Student: The target is a helix-turn-helix domain-containing protein from Actinomycetes: MSSTQGDPGRRFLTLPDVAEILATSVAQVRALVQAGELRYIQIGGRQQYRIEAVELEKYIARMYAEADAKSGSRSSPADGAR

The starting nanobody is: QVQLVETGGGLVQAGGSLRLSCVASGGTFRIIAMGWFRQAPGKERDFVAGIDWLEDITYYQDSVKGRFTISRDNAKNTVYLQMNSLKPEDTAVYYCKAYLRLLSGGFVIEEVWGRGTLVTVSS

The two are predicted to dock like this:
Amino acid sequence: MSSTQGDPGRRFLTLPDVAEILATSVAQVRALVQAGELRYIQIGGRQQYRIEAVELEKYIARMYAEADAKSGSRSSPADGAR
Amino acid sequence: QVQLVETGGGLVQAGGSLRLSCVASGGTFRIIAMGWFRQAPGKERDFVAGIDWLEDITYYQDSVKGRFTISRDNAKNTVYLQMNSLKPEDTAVYYCKAYLRLLSGGFVIEEVWGRGTLVTVSS
């Protein structure tokens, strides 16, 4: 049974729930699942994905840590080329 | 209301070491990531080191790799920065930053900054 919203008491989220939390499309969330960026389980048939809330927290933590590392000091060109 | 408080800054000779600490407190939250930034006079605030709190994965600016080590103590809500082989170029105000999951309802992540601690490395 899919969740209709990101209820804080729910342990499992649907792809639309995750898309709402991340402010992105369901298609993008499906791509993350298929790329292995978000751990998931399947319920019943194929494409009935569920994502545990803790797995979403792990993804967000990784994304913030990586974003900060990438947006650190923009390297000057070469220090001698200034 | 969540606060980050840095300690451990000070004056040190080149080649020396310092250990910075940053404690997160005040409120009901779960830490998901923390990091250190620094700002030298007249420059932009730059990333130094970060840690993915949940999976304990660390990140470093190239200029500090091998000299600085970020670590955490989950029981104390504390991130550390061990700074070895310090150079005058490391002189800056060091800021702690955290991403916190607020446990008040909804899936809410808050970004919080500390007030900073001054590190001065003399030649």

Tutor: Every structure and outcome here is a computed prediction, not a measurement.

Student: Numbering sequentially along each chain, what happens on changing the nanobody's tyrosine 99 to phenylalanine?

Tutor: It is predicted to impair binding. In CDR3, Tyr99 lies against target Tyr64 and Asp68 and hydrogen-bonds to Asp68. Phenylalanine lacks the hydroxyl, and the variant has no reliable placement, suggesting that this bond matters. The starting design remains the baseline.

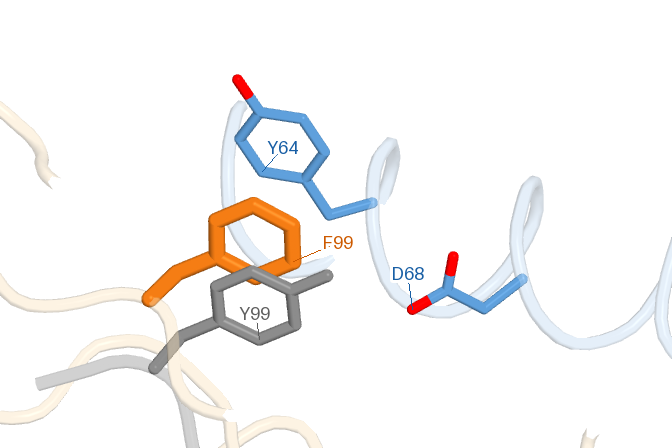
Tyrosine 99 to phenylalanine beside target Tyr64 and Asp68, with the old side chain gray, the new orange and target residues blue. Throughout, dashed lines are the polar contacts of just the one model drawn; some don't hold up in repeat predictions, and the text doesn't count them.

Student: What about glutamate 55 to leucine with tyrosine 99 to arginine?

Tutor: The pair is predicted to impair binding severely. Glu55, in CDR2, normally touches target Lys58, but this variant cannot be placed dependably. Losing the Tyr99 ring and hydroxyl may contribute, though the step cannot separate the two mutations.

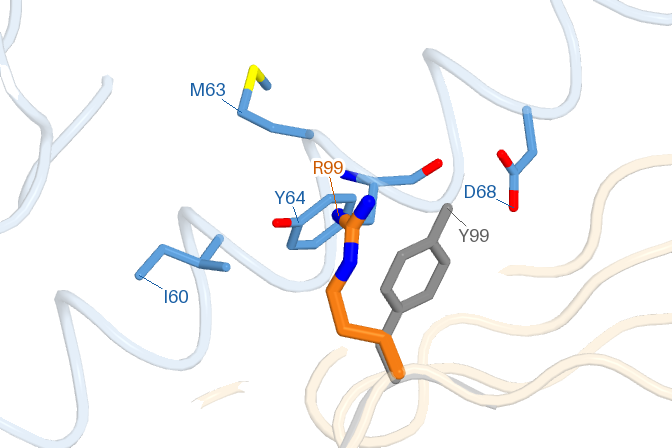
Tyrosine 99 to arginine, overlaid on the earlier pose, near target Ile60, Tyr64 and Asp68.

Student: And tyrosine 59 to histidine?

Tutor: Predicted binding is essentially unchanged, so the baseline stays. Tyr59, in CDR2, covers target Ala65, Glu66 and Ala69, whereas histidine only grazes Ala65. The nanobody shifts, its Phe47 leaving target Gly72 and its Leu54 leaving target Glu57. The contacts don't explain why this costs so little.

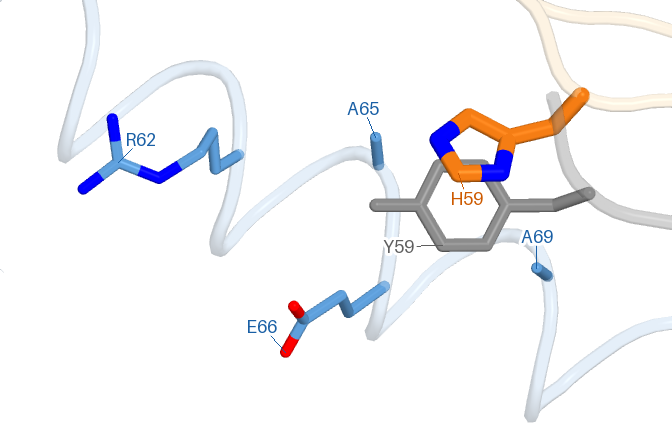
Tyrosine 59 to histidine near target Ala65, Glu66 and Ala69.

Student: How does tyrosine 59 to glutamate fare?

Tutor: That is predicted to bind more weakly. Glutamate retains only target Ala69. In the shifted pose, the nanobody's Ile57 reaches target Arg62 while its Leu54 loses target Glu57. A negative charge probably suits neither the target's alanines nor its Glu66.

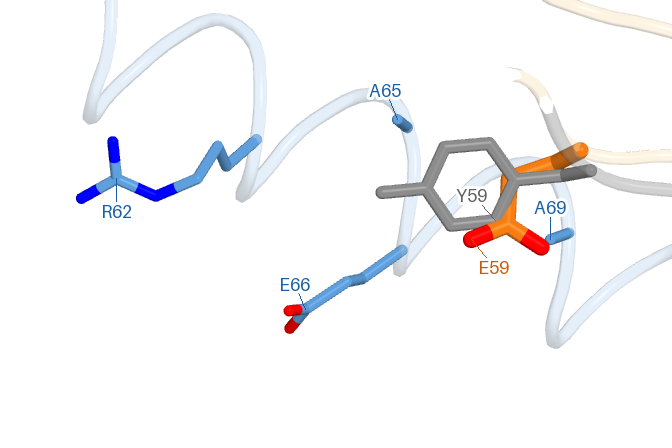
Tyrosine 59 to glutamate near target Ala65, Glu66 and Ala69.

Student: What of leucine 54 to isoleucine with glycine 105 to leucine?

Tutor: Together they are predicted to improve binding and become the baseline. In CDR2, Leu54 touches target Glu57 and Lys58; Ile54 touches Lys58 and Ala61, perhaps a better match for a hydrophobic side chain. In CDR3, Gly105 brushes target Pro8, while Leu105 has no lasting contact. The nanobody's Phe47 also loses target Gly72. Neither mutation can be credited alone.

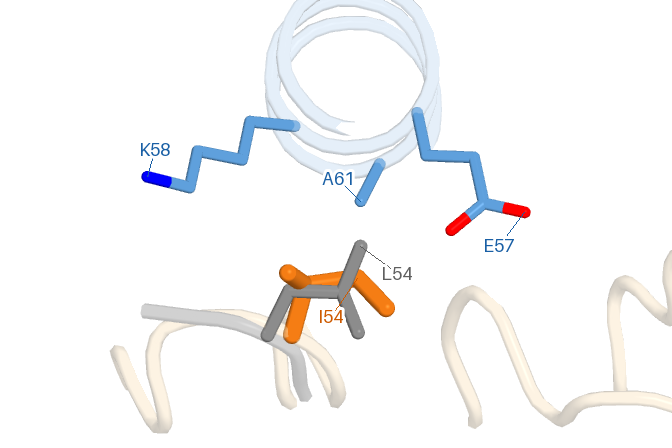
Leucine 54 to isoleucine beside target Glu57, Lys58 and Ala61.

Student: Next, glutamate 55 to tyrosine?

Tutor: Weaker binding is predicted. Tyrosine still rests on target Lys58, and the nanobody's Ile54 and Ile109 add contacts with target Glu57 and Ile60, respectively. The contacts leave the decline unexplained, though a bulky ring may fit poorly here.

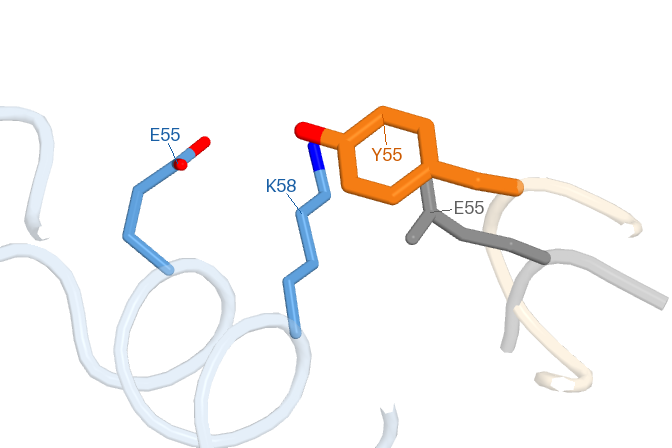
The nanobody's glutamate 55 to tyrosine, with the target's own Glu55 and Lys58.

Student: What does tyrosine 59 to methionine do?

Tutor: It is predicted to impair binding. Methionine keeps target Ala65 and Ala69 but misses Glu66, and the nanobody's Asp52 and Ile54 both lose target Ala61. Since histidine is tolerated, a flat ring may support CDR2 better than a flexible chain.

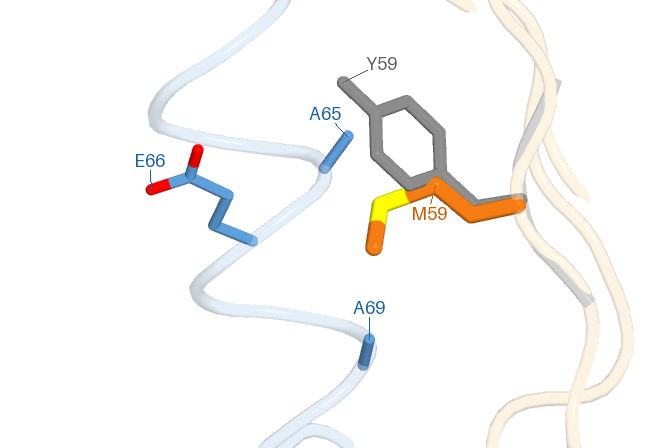
Tyrosine 59 to methionine, with the old binder overlaid on the new pose, near target Ala65, Glu66 and Ala69.

Student: And isoleucine 54 to arginine?

Tutor: This variant is predicted to bind more weakly. Arginine touches target Val54 and Lys58 and forms a salt bridge with Glu57, but the pose moves, and both it and the nanobody's Asp52 lose target Ala61. The bridge apparently cannot compensate, perhaps because it brings positive charge close to Lys58.

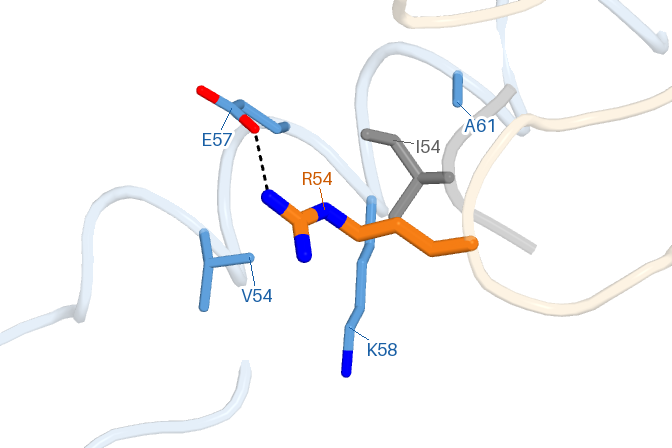
Isoleucine 54 to arginine among target Val54, Glu57, Lys58 and Ala61.

Student: How about arginine 101 to proline?

Tutor: That is predicted to impair binding sharply. Arg101, in CDR3, forms a salt bridge with target Glu57, and with proline no trustworthy pose emerges. Proline removes the charge and constrains the backbone; either could be responsible.

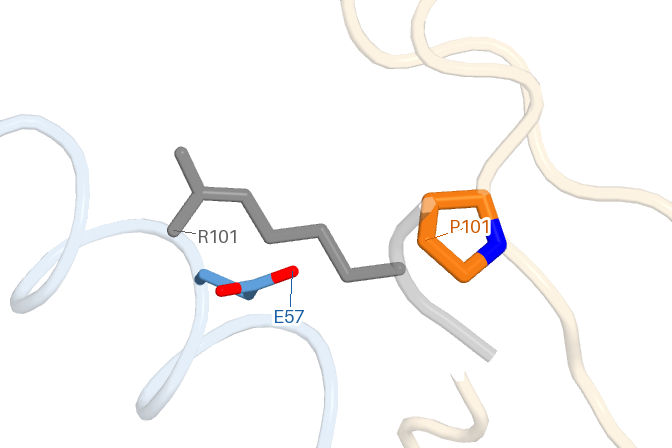
Arginine 101 to proline beside target Glu57.

Student: What follows from arginine 30 to asparagine?

Tutor: The nanobody is predicted to bind more weakly. Arg30, in CDR1, also bridges to target Glu57, while the shorter, neutral asparagine makes no persistent contact. The pose shifts, the nanobody's Ile32 and Phe107 lose Glu57, and Phe107 also leaves target Ala53. The bridge likely steadies this whole region.

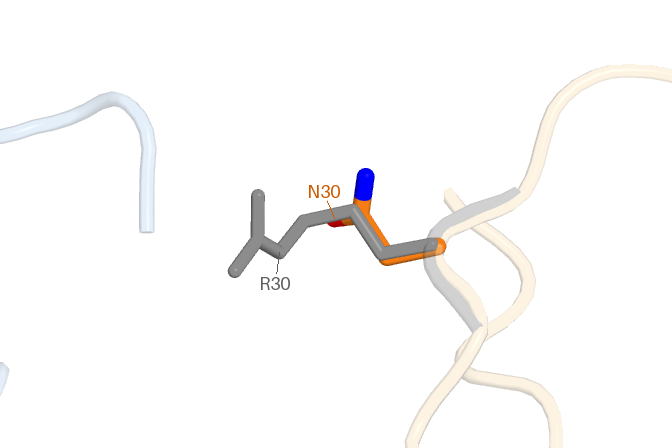
Arginine 30 to asparagine, with the old binder overlaid on the new pose and no target residue near enough to draw.

Student: And phenylalanine 107 to tyrosine?

Tutor: This mutation is predicted to impair binding. Phe107, in CDR3, nestles among target Ile21, Ala53, Leu56, Glu57 and Ile60. Tyrosine keeps only Ile21 as the nanobody moves. This largely nonpolar patch probably accommodates the hydroxyl poorly.

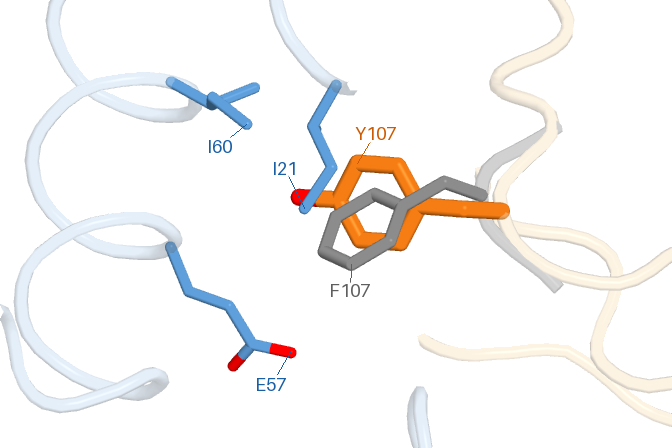
Phenylalanine 107 to tyrosine, with the old binder overlaid on the new pose, near target Ile21, Glu57 and Ile60.

Student: What about aspartate 52 to phenylalanine?

Tutor: Predicted binding stays about level, and the baseline stands. Asp52, in CDR2, touches target Ala61; phenylalanine adds Arg62 and Ala65. As the pose adjusts, the nanobody's Ile54 trades target Ala61 for Val54, its Ile32 loses target Ile60, and its Tyr59 loses target Glu66. Gains and losses may cancel.

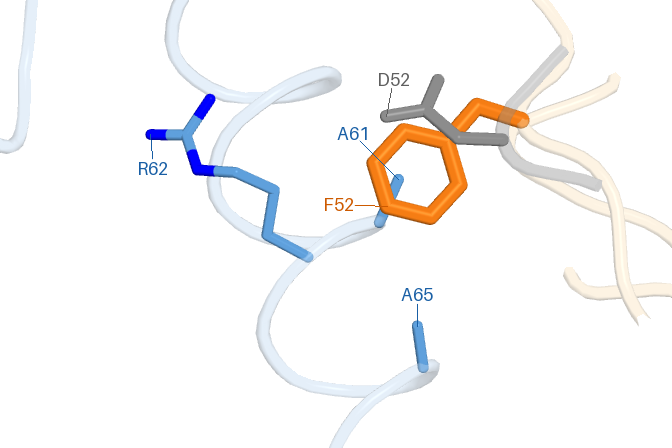
Aspartate 52 to phenylalanine beside target Ala61, Arg62 and Ala65.

Student: How does isoleucine 109 to leucine compare?

Tutor: It is predicted to bind far more weakly. Ile109, in CDR3, rests on target Tyr64, whereas leucine meets Ile60 instead, and the nanobody's Ile54 gains target Glu57. These modest changes hardly explain the drop; isoleucine's branching next to the backbone may help shape the loop.

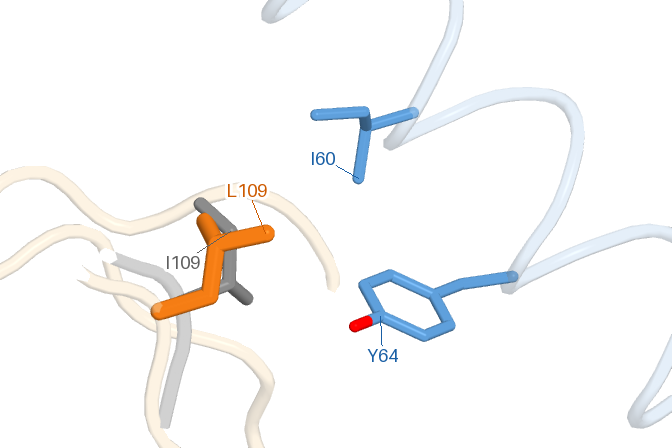
Isoleucine 109 to leucine, with the old binder overlaid on the new pose, near target Ile60 and Tyr64.

Student: And arginine 30 to alanine with tyrosine 59 to tryptophan?

Tutor: Much weaker binding is predicted, with no dependable pose. Alanine cannot bridge to target Glu57, and tryptophan may crowd the surface around target Ala65, Glu66 and Ala69. Their separate effects are unknown.

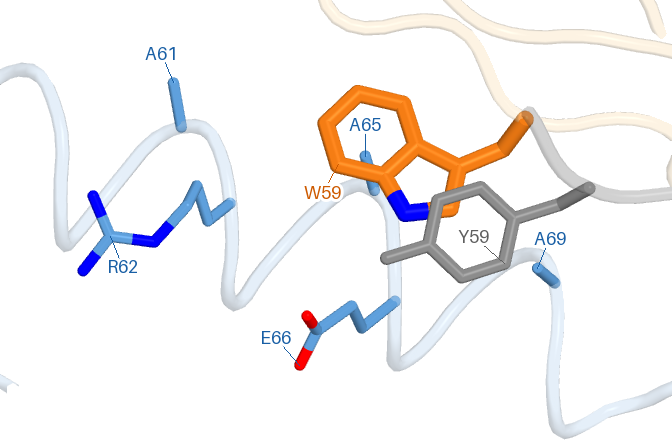
Tyrosine 59 to tryptophan near target Ala65, Glu66 and Ala69.

Student: What comes of glutamate 55 to asparagine?

Tutor: It is predicted to bind more tightly and joins the baseline. Asparagine keeps the contact with target Lys58 and adds a hydrogen bond to its backbone, while the nanobody's Asp52 bonds to the backbone of target Arg62. A compact amide may let CDR2 settle closer. The nanobody's Ile54 and Ile109 gain target Glu57 and Ile60, but they do so with tyrosine too, so that alone cannot explain the improvement.

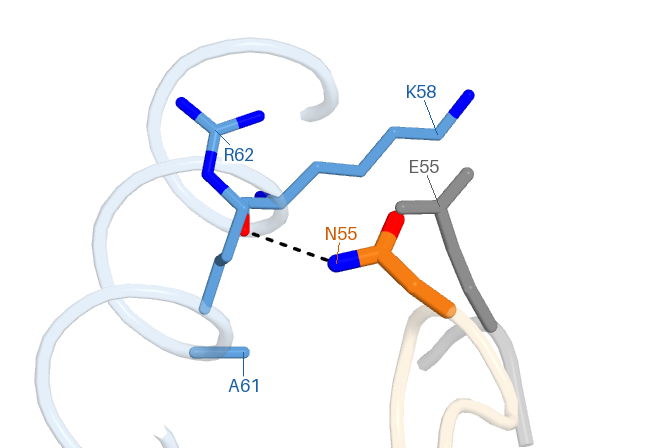
Glutamate 55 to asparagine near target Lys58, Ala61 and Arg62.

Student: And aspartate 52 to glutamate?

Tutor: This is predicted to improve binding, and it carries forward. Glutamate lies against target Ala61 and Arg62, giving up aspartate's backbone bond, and the nanobody's Ala33 reaches Ala61. Meanwhile its Ile54 loses target Glu57 and Ala61, and its Asn55 loses the bond to target Lys58, so those contacts seem dispensable. Extra reach with a negative charge may suit Arg62, although no salt bridge appears.

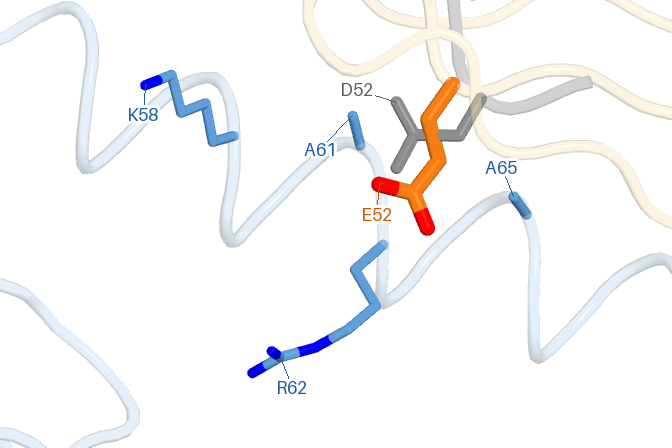
Aspartate 52 to glutamate near target Lys58, Ala61, Arg62 and Ala65.

Student: What about leucine 103 to tyrosine?

Tutor: Weaker binding is predicted. Neither side chain at this CDR3 position touches the target consistently, so the contacts offer no explanation.

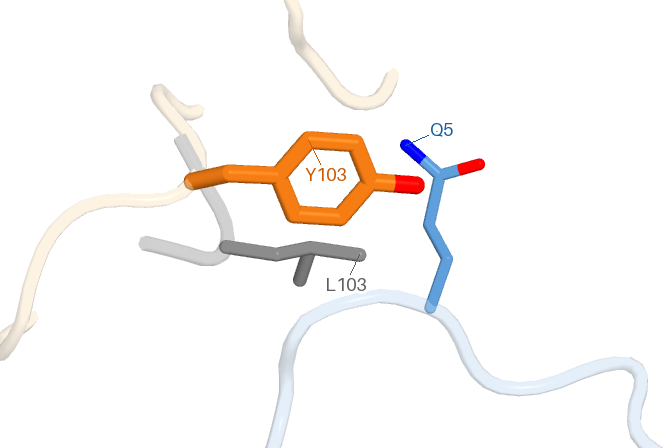
Leucine 103 to tyrosine near target Gln5.

Student: And phenylalanine 107 to leucine?

Tutor: It is predicted to impair binding greatly. In this baseline Phe107 touches target Leu13, Ile21, Ala53, Leu56, Glu57 and Ile60; leucine retains only Ile21. The pose shifts, with the nanobody's Ala33 losing target Ala61 and its Ile54 regaining target Glu57. Hydrophobicity alone seems insufficient without the ring's size and shape.

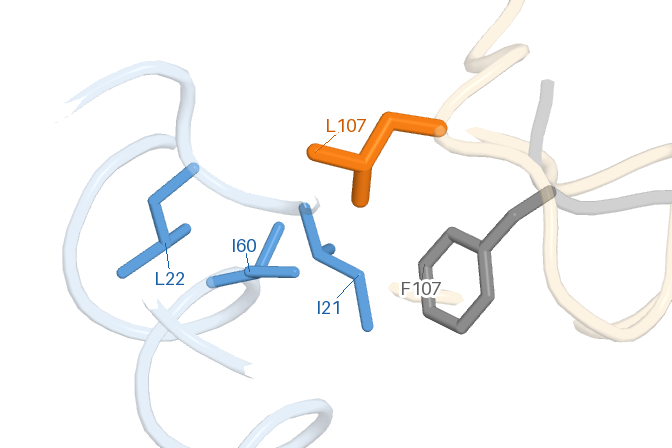
Phenylalanine 107 to leucine, with the old binder overlaid on the new pose, near target Ile21, Leu22 and Ile60.

Student: Which design comes out best?

Tutor: The one combining leucine 54 to isoleucine, glycine 105 to leucine, glutamate 55 to asparagine and aspartate 52 to glutamate. It is predicted to bind far more tightly than the start, with a confidently modelled interface.

Its sequence is: QVQLVETGGGLVQAGGSLRLSCVASGGTFRIIAMGWFRQAPGKERDFVAGIEWINDITYYQDSVKGRFTISRDNAKNTVYLQMNSLKPEDTAVYYCKAYLRLLSLGFVIEEVWGRGTLVTVSS

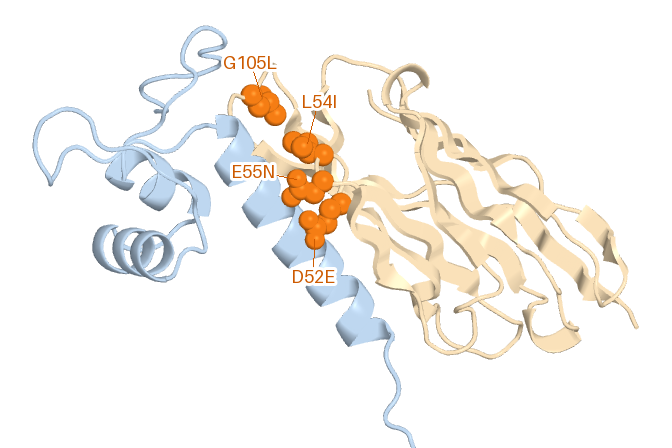
The final complex, with the target pale blue, the nanobody pale orange and the mutated side chains as orange spheres.

Student: So what does this target want from a binder?

Tutor: The predictions favor a nanobody lying along the target's helical stretch from Ala53 to Ala69. At one end, Arg30 and Arg101 supply long, positive side chains for target Glu57, and Phe107 sets a nonpolar ring into the patch around target Ile21, Leu56 and Ile60. At the other, Tyr99 offers a ring to target Tyr64 and a hydroxyl to Asp68. The nanobody's Lys97, Phe37 and Phe47 also meet Asp68, though no step varies them.

In CDR2, the predictions favor glutamate at 52 beside target Arg62, isoleucine at 54 and a small amide at 55 beside target Lys58, and a modest aromatic ring at 59 near target Ala65. They also favor keeping the nanobody's Leu103 and Ile109, although neither has a steady contact in the final model.

They argue against removing either arginine or the Tyr99 hydroxyl, and against tyrosine or leucine at 107, arginine at 54, tyrosine at 55, and glutamate or methionine at 59. An added contact, even a salt bridge, does not ensure tighter predicted binding.